# Designing a minibinder for a SigE family sigma factor

A binder for this site has to cover greasy and aromatic side chains while accommodating the charged groups among them. Burying hydrocarbon is generally favorable, but taking water away from an arginine or aspartate is costly unless a polar partner replaces it. The site lies on a largely helical surface of a SigE family RNA polymerase sigma factor from Propionibacteriales.

The target sequence, possibly a single domain: MAARFEDYVATRSVALQRFAYLICRDVEDARDLVQDALLGLYPRWASVVAKGNPDAYVKRSIVNAGISKWRRSGREHPTDVADLGDIAPDHAGSVTDSEVAWNLCETLPPLQRAAVVLRFYDDLDFSAIAGILGCPEATARSHVHRALTRLRSTLIEGSDD

The starting minibinder, 80 residues long: SQLEEAIKELKEAVEGGKASEAQLALKPYEALAAAESKEDQKQIYKTLKEVAKDKPQYKNLVETVRDYAYADYGKEEIDN

All structures and binding effects here come from computation, not measurement.

The binder faces the target with helices 2 and 4. Each design alters the baseline, meaning the best binder so far. Residues cited with numbers up to 80 are the binder's, and those above are the target's.

Design 1. A25L enlarges a helix 2 alanine that rests against the target's W102 and F120. The prediction flags a possible affinity loss. No reliable bound arrangement emerges, so there are no new contacts to explain why, and the starting design remains the baseline.

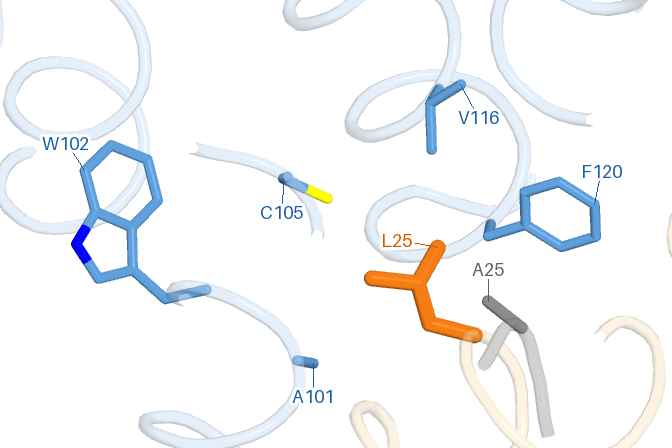
A25L near target A101, W102, C105, V116 and F120, with the old side chain gray, the new one orange and target residues blue. Dashes in these pictures mark polar contacts in a single prediction; the text goes by what most predictions agree on, which may be fewer bonds.

Design 2. P28I replaces a helix 2 proline that has no consistent contact with the target. There is reason to expect weaker binding. Isoleucine usually suits a helix better than proline, but this variant cannot be placed with confidence, and the loss goes unexplained.

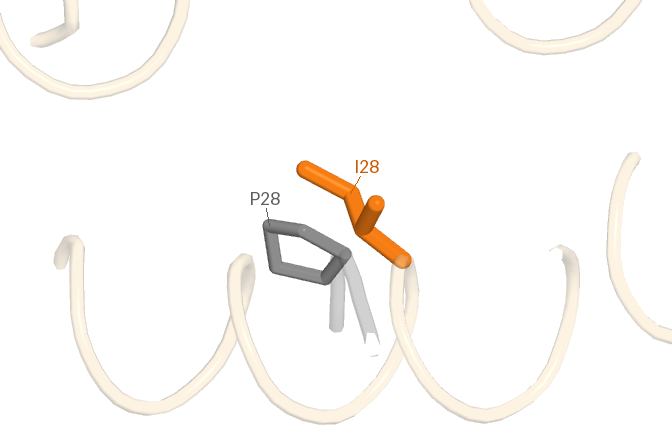
P28I, with no target residue near enough to draw.

Design 3. A22G removes a helix 2 methyl group that touches the target's W102. Against the baseline, the variant ranks lower for predicted binding. Its position on the target is uncertain, though glycine plausibly sacrifices packing and loosens the helix.

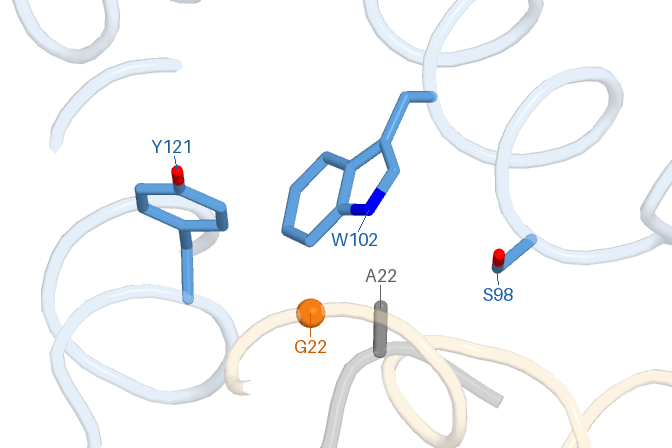
A22G beside target S98, W102 and Y121.

Design 4. T64K changes a helix 4 threonine that hydrogen-bonds to the target's R119 and leans on F120. It draws a flag for a possible drop in computed affinity. The model settles on no dependable complex, but a long, positive side chain may sit poorly beside arginine.

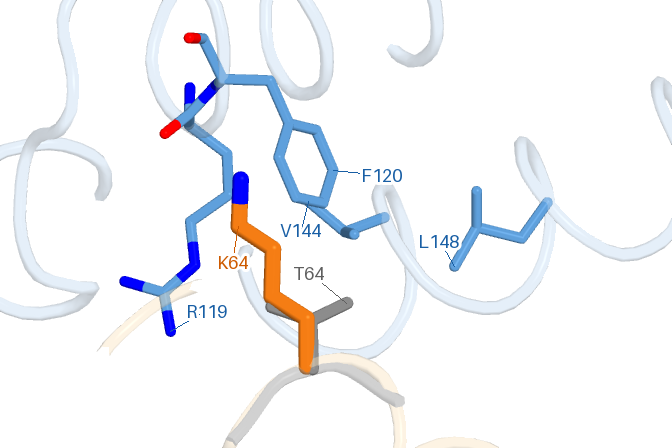
T64K overlaid on the baseline pose, with target R119, F120, V144 and L148.

Design 5. E63Q neutralizes a helix 4 glutamate that forms salt bridges with the target's R119 and R141, while Y73W enlarges a loop residue with no regular target partner. Binding is expected to weaken. The new contacts are unresolved. Lost charge pairing is a reasonable suspect, although neither substitution is tested alone.

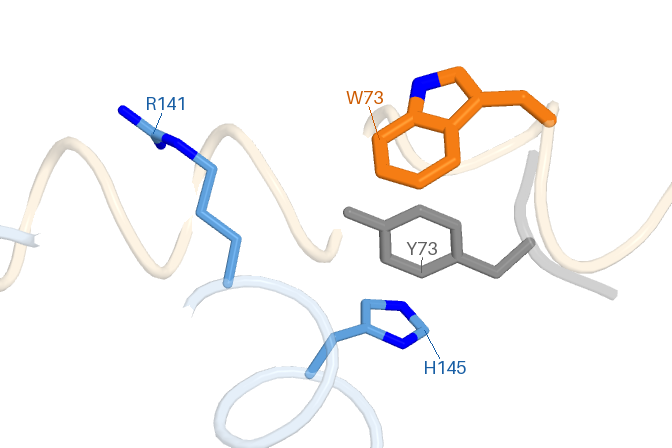
Y73W overlaid on the baseline pose, with target R141 and H145.

Design 6. A35G alters a loop alanine whose backbone hydrogen-bonds to the target's R152. Modelled binding ranks below the baseline's, with no trustworthy placement. Glycine can make the same backbone bond, so the cost may come from a floppier loop.

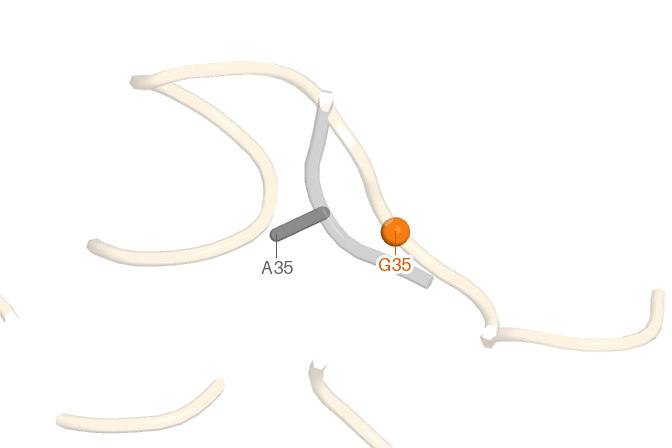
A35G, with no target residue within drawing range.

Design 7. T64E puts a negative charge in place of the threonine that meets the target's R119 and F120. A possible affinity loss is predicted, and the bound geometry is unclear. Since lysine also fares worse, the position may need threonine's compact shape and hydroxyl more than either charge.

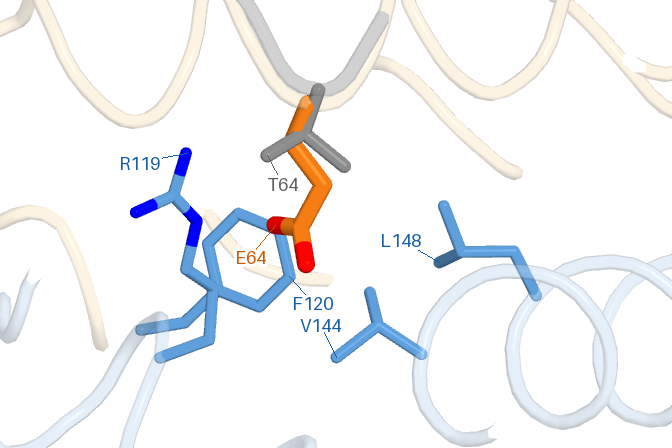
T64E superimposed on the baseline pose, near target R119, F120, V144 and L148.

Design 8. Y73F strips the hydroxyl from the loop tyrosine, which has no lasting hold on the target. The calculation gives reason to expect weaker binding. It offers no convincing complex, and the baseline's contacts do not account for the result.

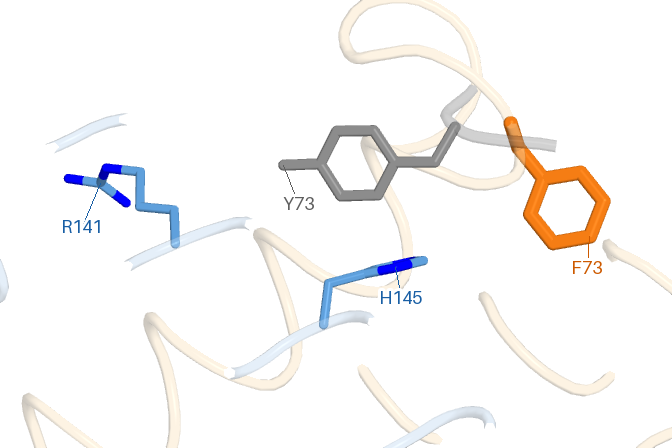
Y73F superimposed on the baseline pose, near target R141 and H145.

Design 9. Y68M replaces a helix 4 tyrosine that lies against the target's L148, T149 and R152 and hydrogen-bonds to T149. Compared with the baseline, it ranks lower for predicted binding. Its contacts cannot be read reliably, but methionine lacks both the ring and the hydroxyl, and either could matter.

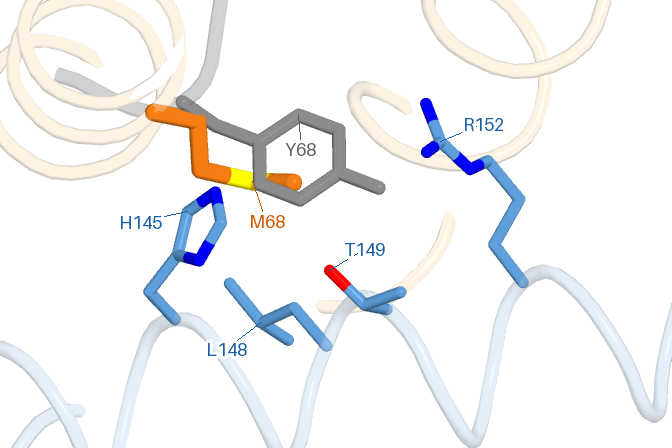
Y68M among target H145, L148, T149 and R152.

Design 10. Q23D changes a helix 2 glutamine that grazes the target's D97, and T64E again replaces the threonine next to R119 and F120. The pair is flagged for a possible loss of modelled affinity. No clear binding mode appears. T64E already ranks lower alone, and Q23D does not rescue it.

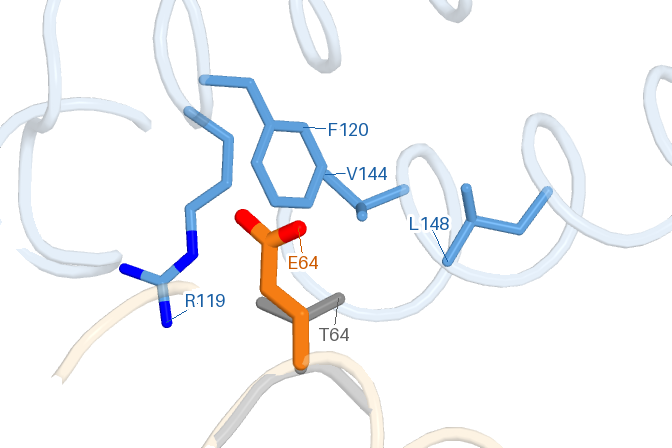
T64E in the double variant, laid over the baseline pose with target R119, F120, V144 and L148.

Design 11. L26Y swaps out a helix 2 leucine nestled against the target's A101 and W102. Weaker binding is expected, so the starting design is still the baseline. Where the variant sits is uncertain, though a rigid, polar-tipped ring may fit this spot less well than leucine.

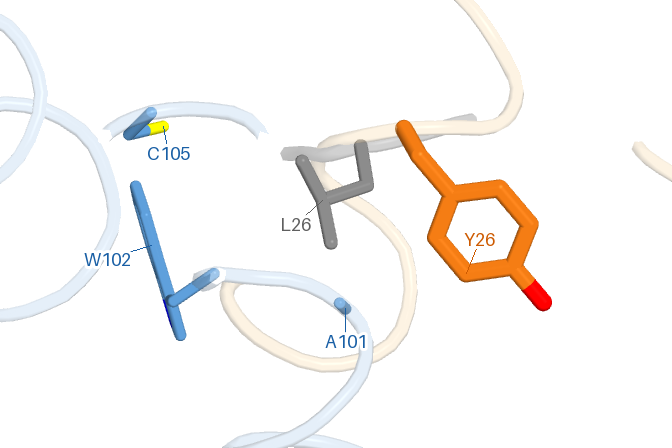
L26Y laid over the baseline pose, with target A101, W102 and C105.

Design 12. E21P and Y29I both alter helix 2, where E21 only brushes the target's F120 and Y121, and Y29 contacts L104, L148, L151 and L155. Benchmarked against the baseline, this variant ranks far higher for predicted binding, and both substitutions are carried forward. P21 meets the target's D123 and I29 sits against L148 and L151, while binder A22 loses W102 and A25 loses F120. Isoleucine may fit the leucine patch better, and proline may steady the early part of the helix, but their contributions cannot be separated.

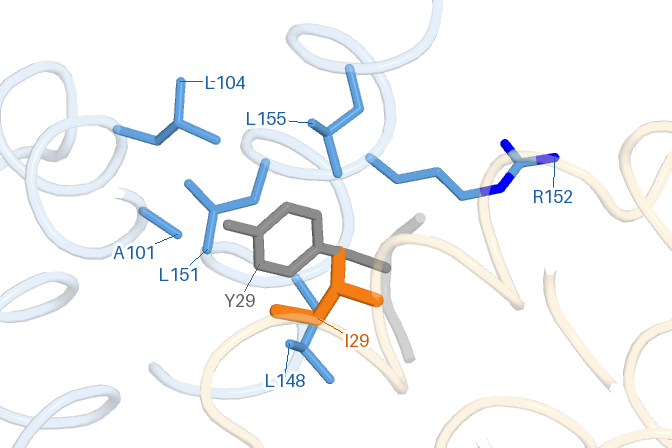
Y29I facing target A101, L104, L148, L151, R152 and L155.

Design 13. N60Y replaces a helix 4 asparagine that touches the target's R119, hydrogen-bonds to it through the binder backbone, and also bonds to the side chain and backbone of D123. The flag here is for a large predicted affinity loss, and the baseline stands. Tyrosine rests against R119 and D123 without those hydrogen bonds, and the binder shifts: P21 trades D123 for Y121, A22 leaves Y121 and A25 leaves W102. The bulky ring probably cannot reproduce asparagine's close polar fit.

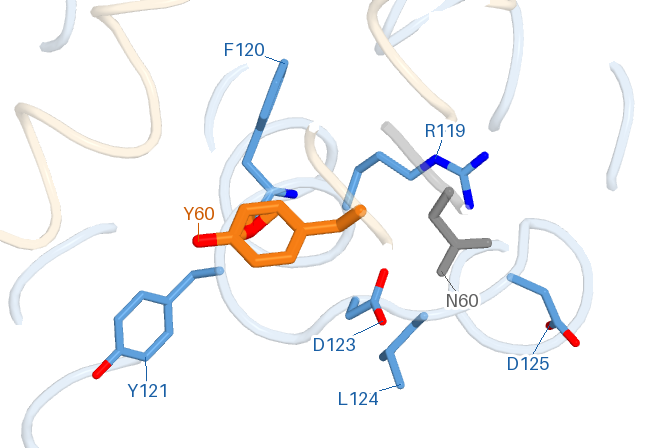
N60Y beside target R119, F120, Y121, D123, L124 and D125.

Design 14. A22I and A25Q enlarge two helix 2 alanines. In the baseline, A22 touches the target's Y121, and A25 touches S98 and W102. There is reason to expect that the pair weakens binding, so neither is kept. I22 reaches S98, W102 and Y121, while Q25 moves to F120. A polar amide may be costly among these rings, or isoleucine may crowd them, but the contacts do not decide the matter.

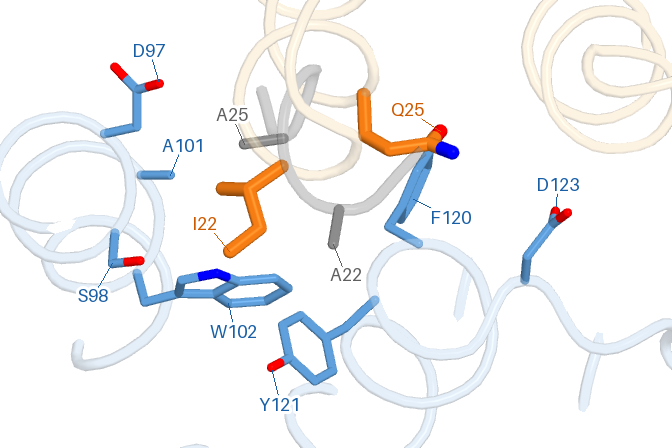
A22I and A25Q with nearby target residues including S98, W102, F120 and Y121.

Design 15. P28I returns, now alongside P21 and I29, with the proline still lacking a consistent target contact. The variant ranks above the baseline for computed binding and takes its place. I28 has no stable target partner either, but binder A22 gains a backbone-to-backbone hydrogen bond with F120, A25 gains F120 and L26 gains V100. Meanwhile A25 loses W102 and A33 loses R152. The benefit is probably indirect, through the shape of helix 2, and the contrast with design 2 suggests that it depends on P21, I29 or both.

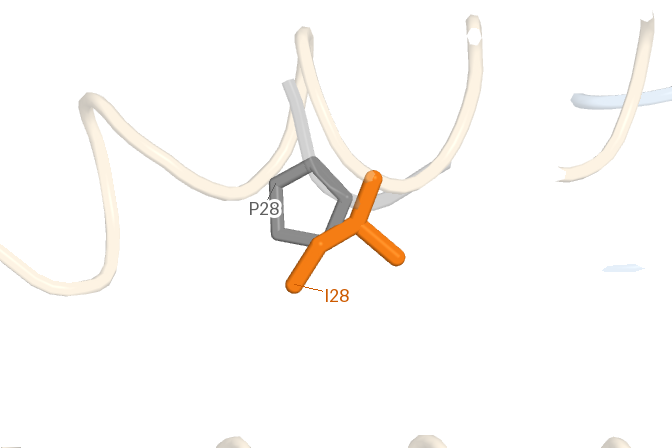
P28I in the later baseline, with no target residue close enough to show.

Design 16. A25L is revisited in a baseline where the alanine touches only the target's F120. The prediction flags a possible affinity gain, and the substitution is kept. L25 spans A101, W102 and F120. Binder P21 moves from D123 to Y121, and A22 gives up Y121 and its backbone bond to F120 for contact with S98 and W102. Leucine likely fills a hydrophobic space that it could not use in design 1, before the other changes to helix 2.

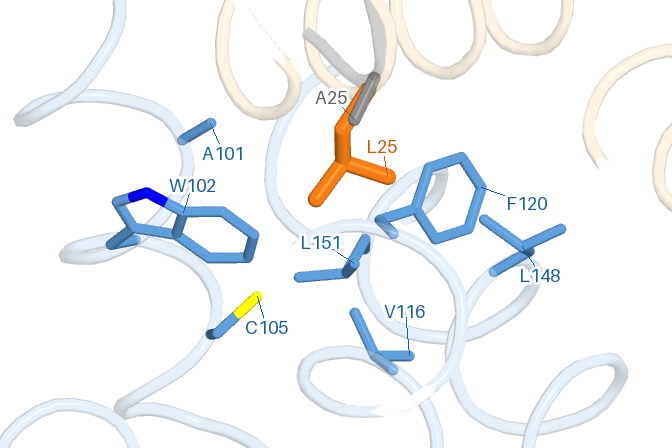
A25L surrounded by target A101, W102, C105, V116, F120, L148 and L151.

Design 16 is the best overall. It carries E21P, A25L, P28I and Y29I, ranks far above the start for predicted binding, and has a confidently modelled interface.

Its sequence: SQLEEAIKELKEAVEGGKASPAQLLLKIIEALAAAESKEDQKQIYKTLKEVAKDKPQYKNLVETVRDYAYADYGKEEIDN

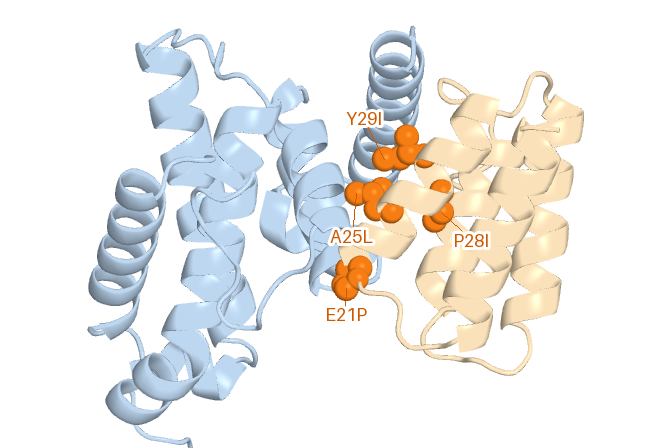
The final complex, with the target pale blue, the binder pale orange and side chains that differ from the start as orange spheres.

For this target, the predictions favor a nonpolar face on binder helix 2. A22 and L25 cover the target's W102, L25 and I28 meet F120 in the final model, L26 lies against D97 and V100, and I29 contacts L151 and L155. These choices depend on one another: isoleucine at 28 helps once P21 and I29 are present, and leucine at 25 helps with all three in place, yet each ranks lower on its own.

On helix 4, the predictions favor well-matched polar groups. That means asparagine at 60 for the target's R119 and D123, acidic residues at 63 and 67 for R141 (with 63 also reaching R119), compact threonine at 64 for R119 and F120, and tyrosine at 68 for L148 and T149. The binder backbone at 32 and 35 holds the target's R152.

The predictions argue most strongly against tyrosine at 60, and they also disfavor pairing A22I with A25Q. At least in the starting background, they count against glycine at 22 or 35, tyrosine at 26, lysine or glutamate at 64, methionine at 68 and phenylalanine at 73.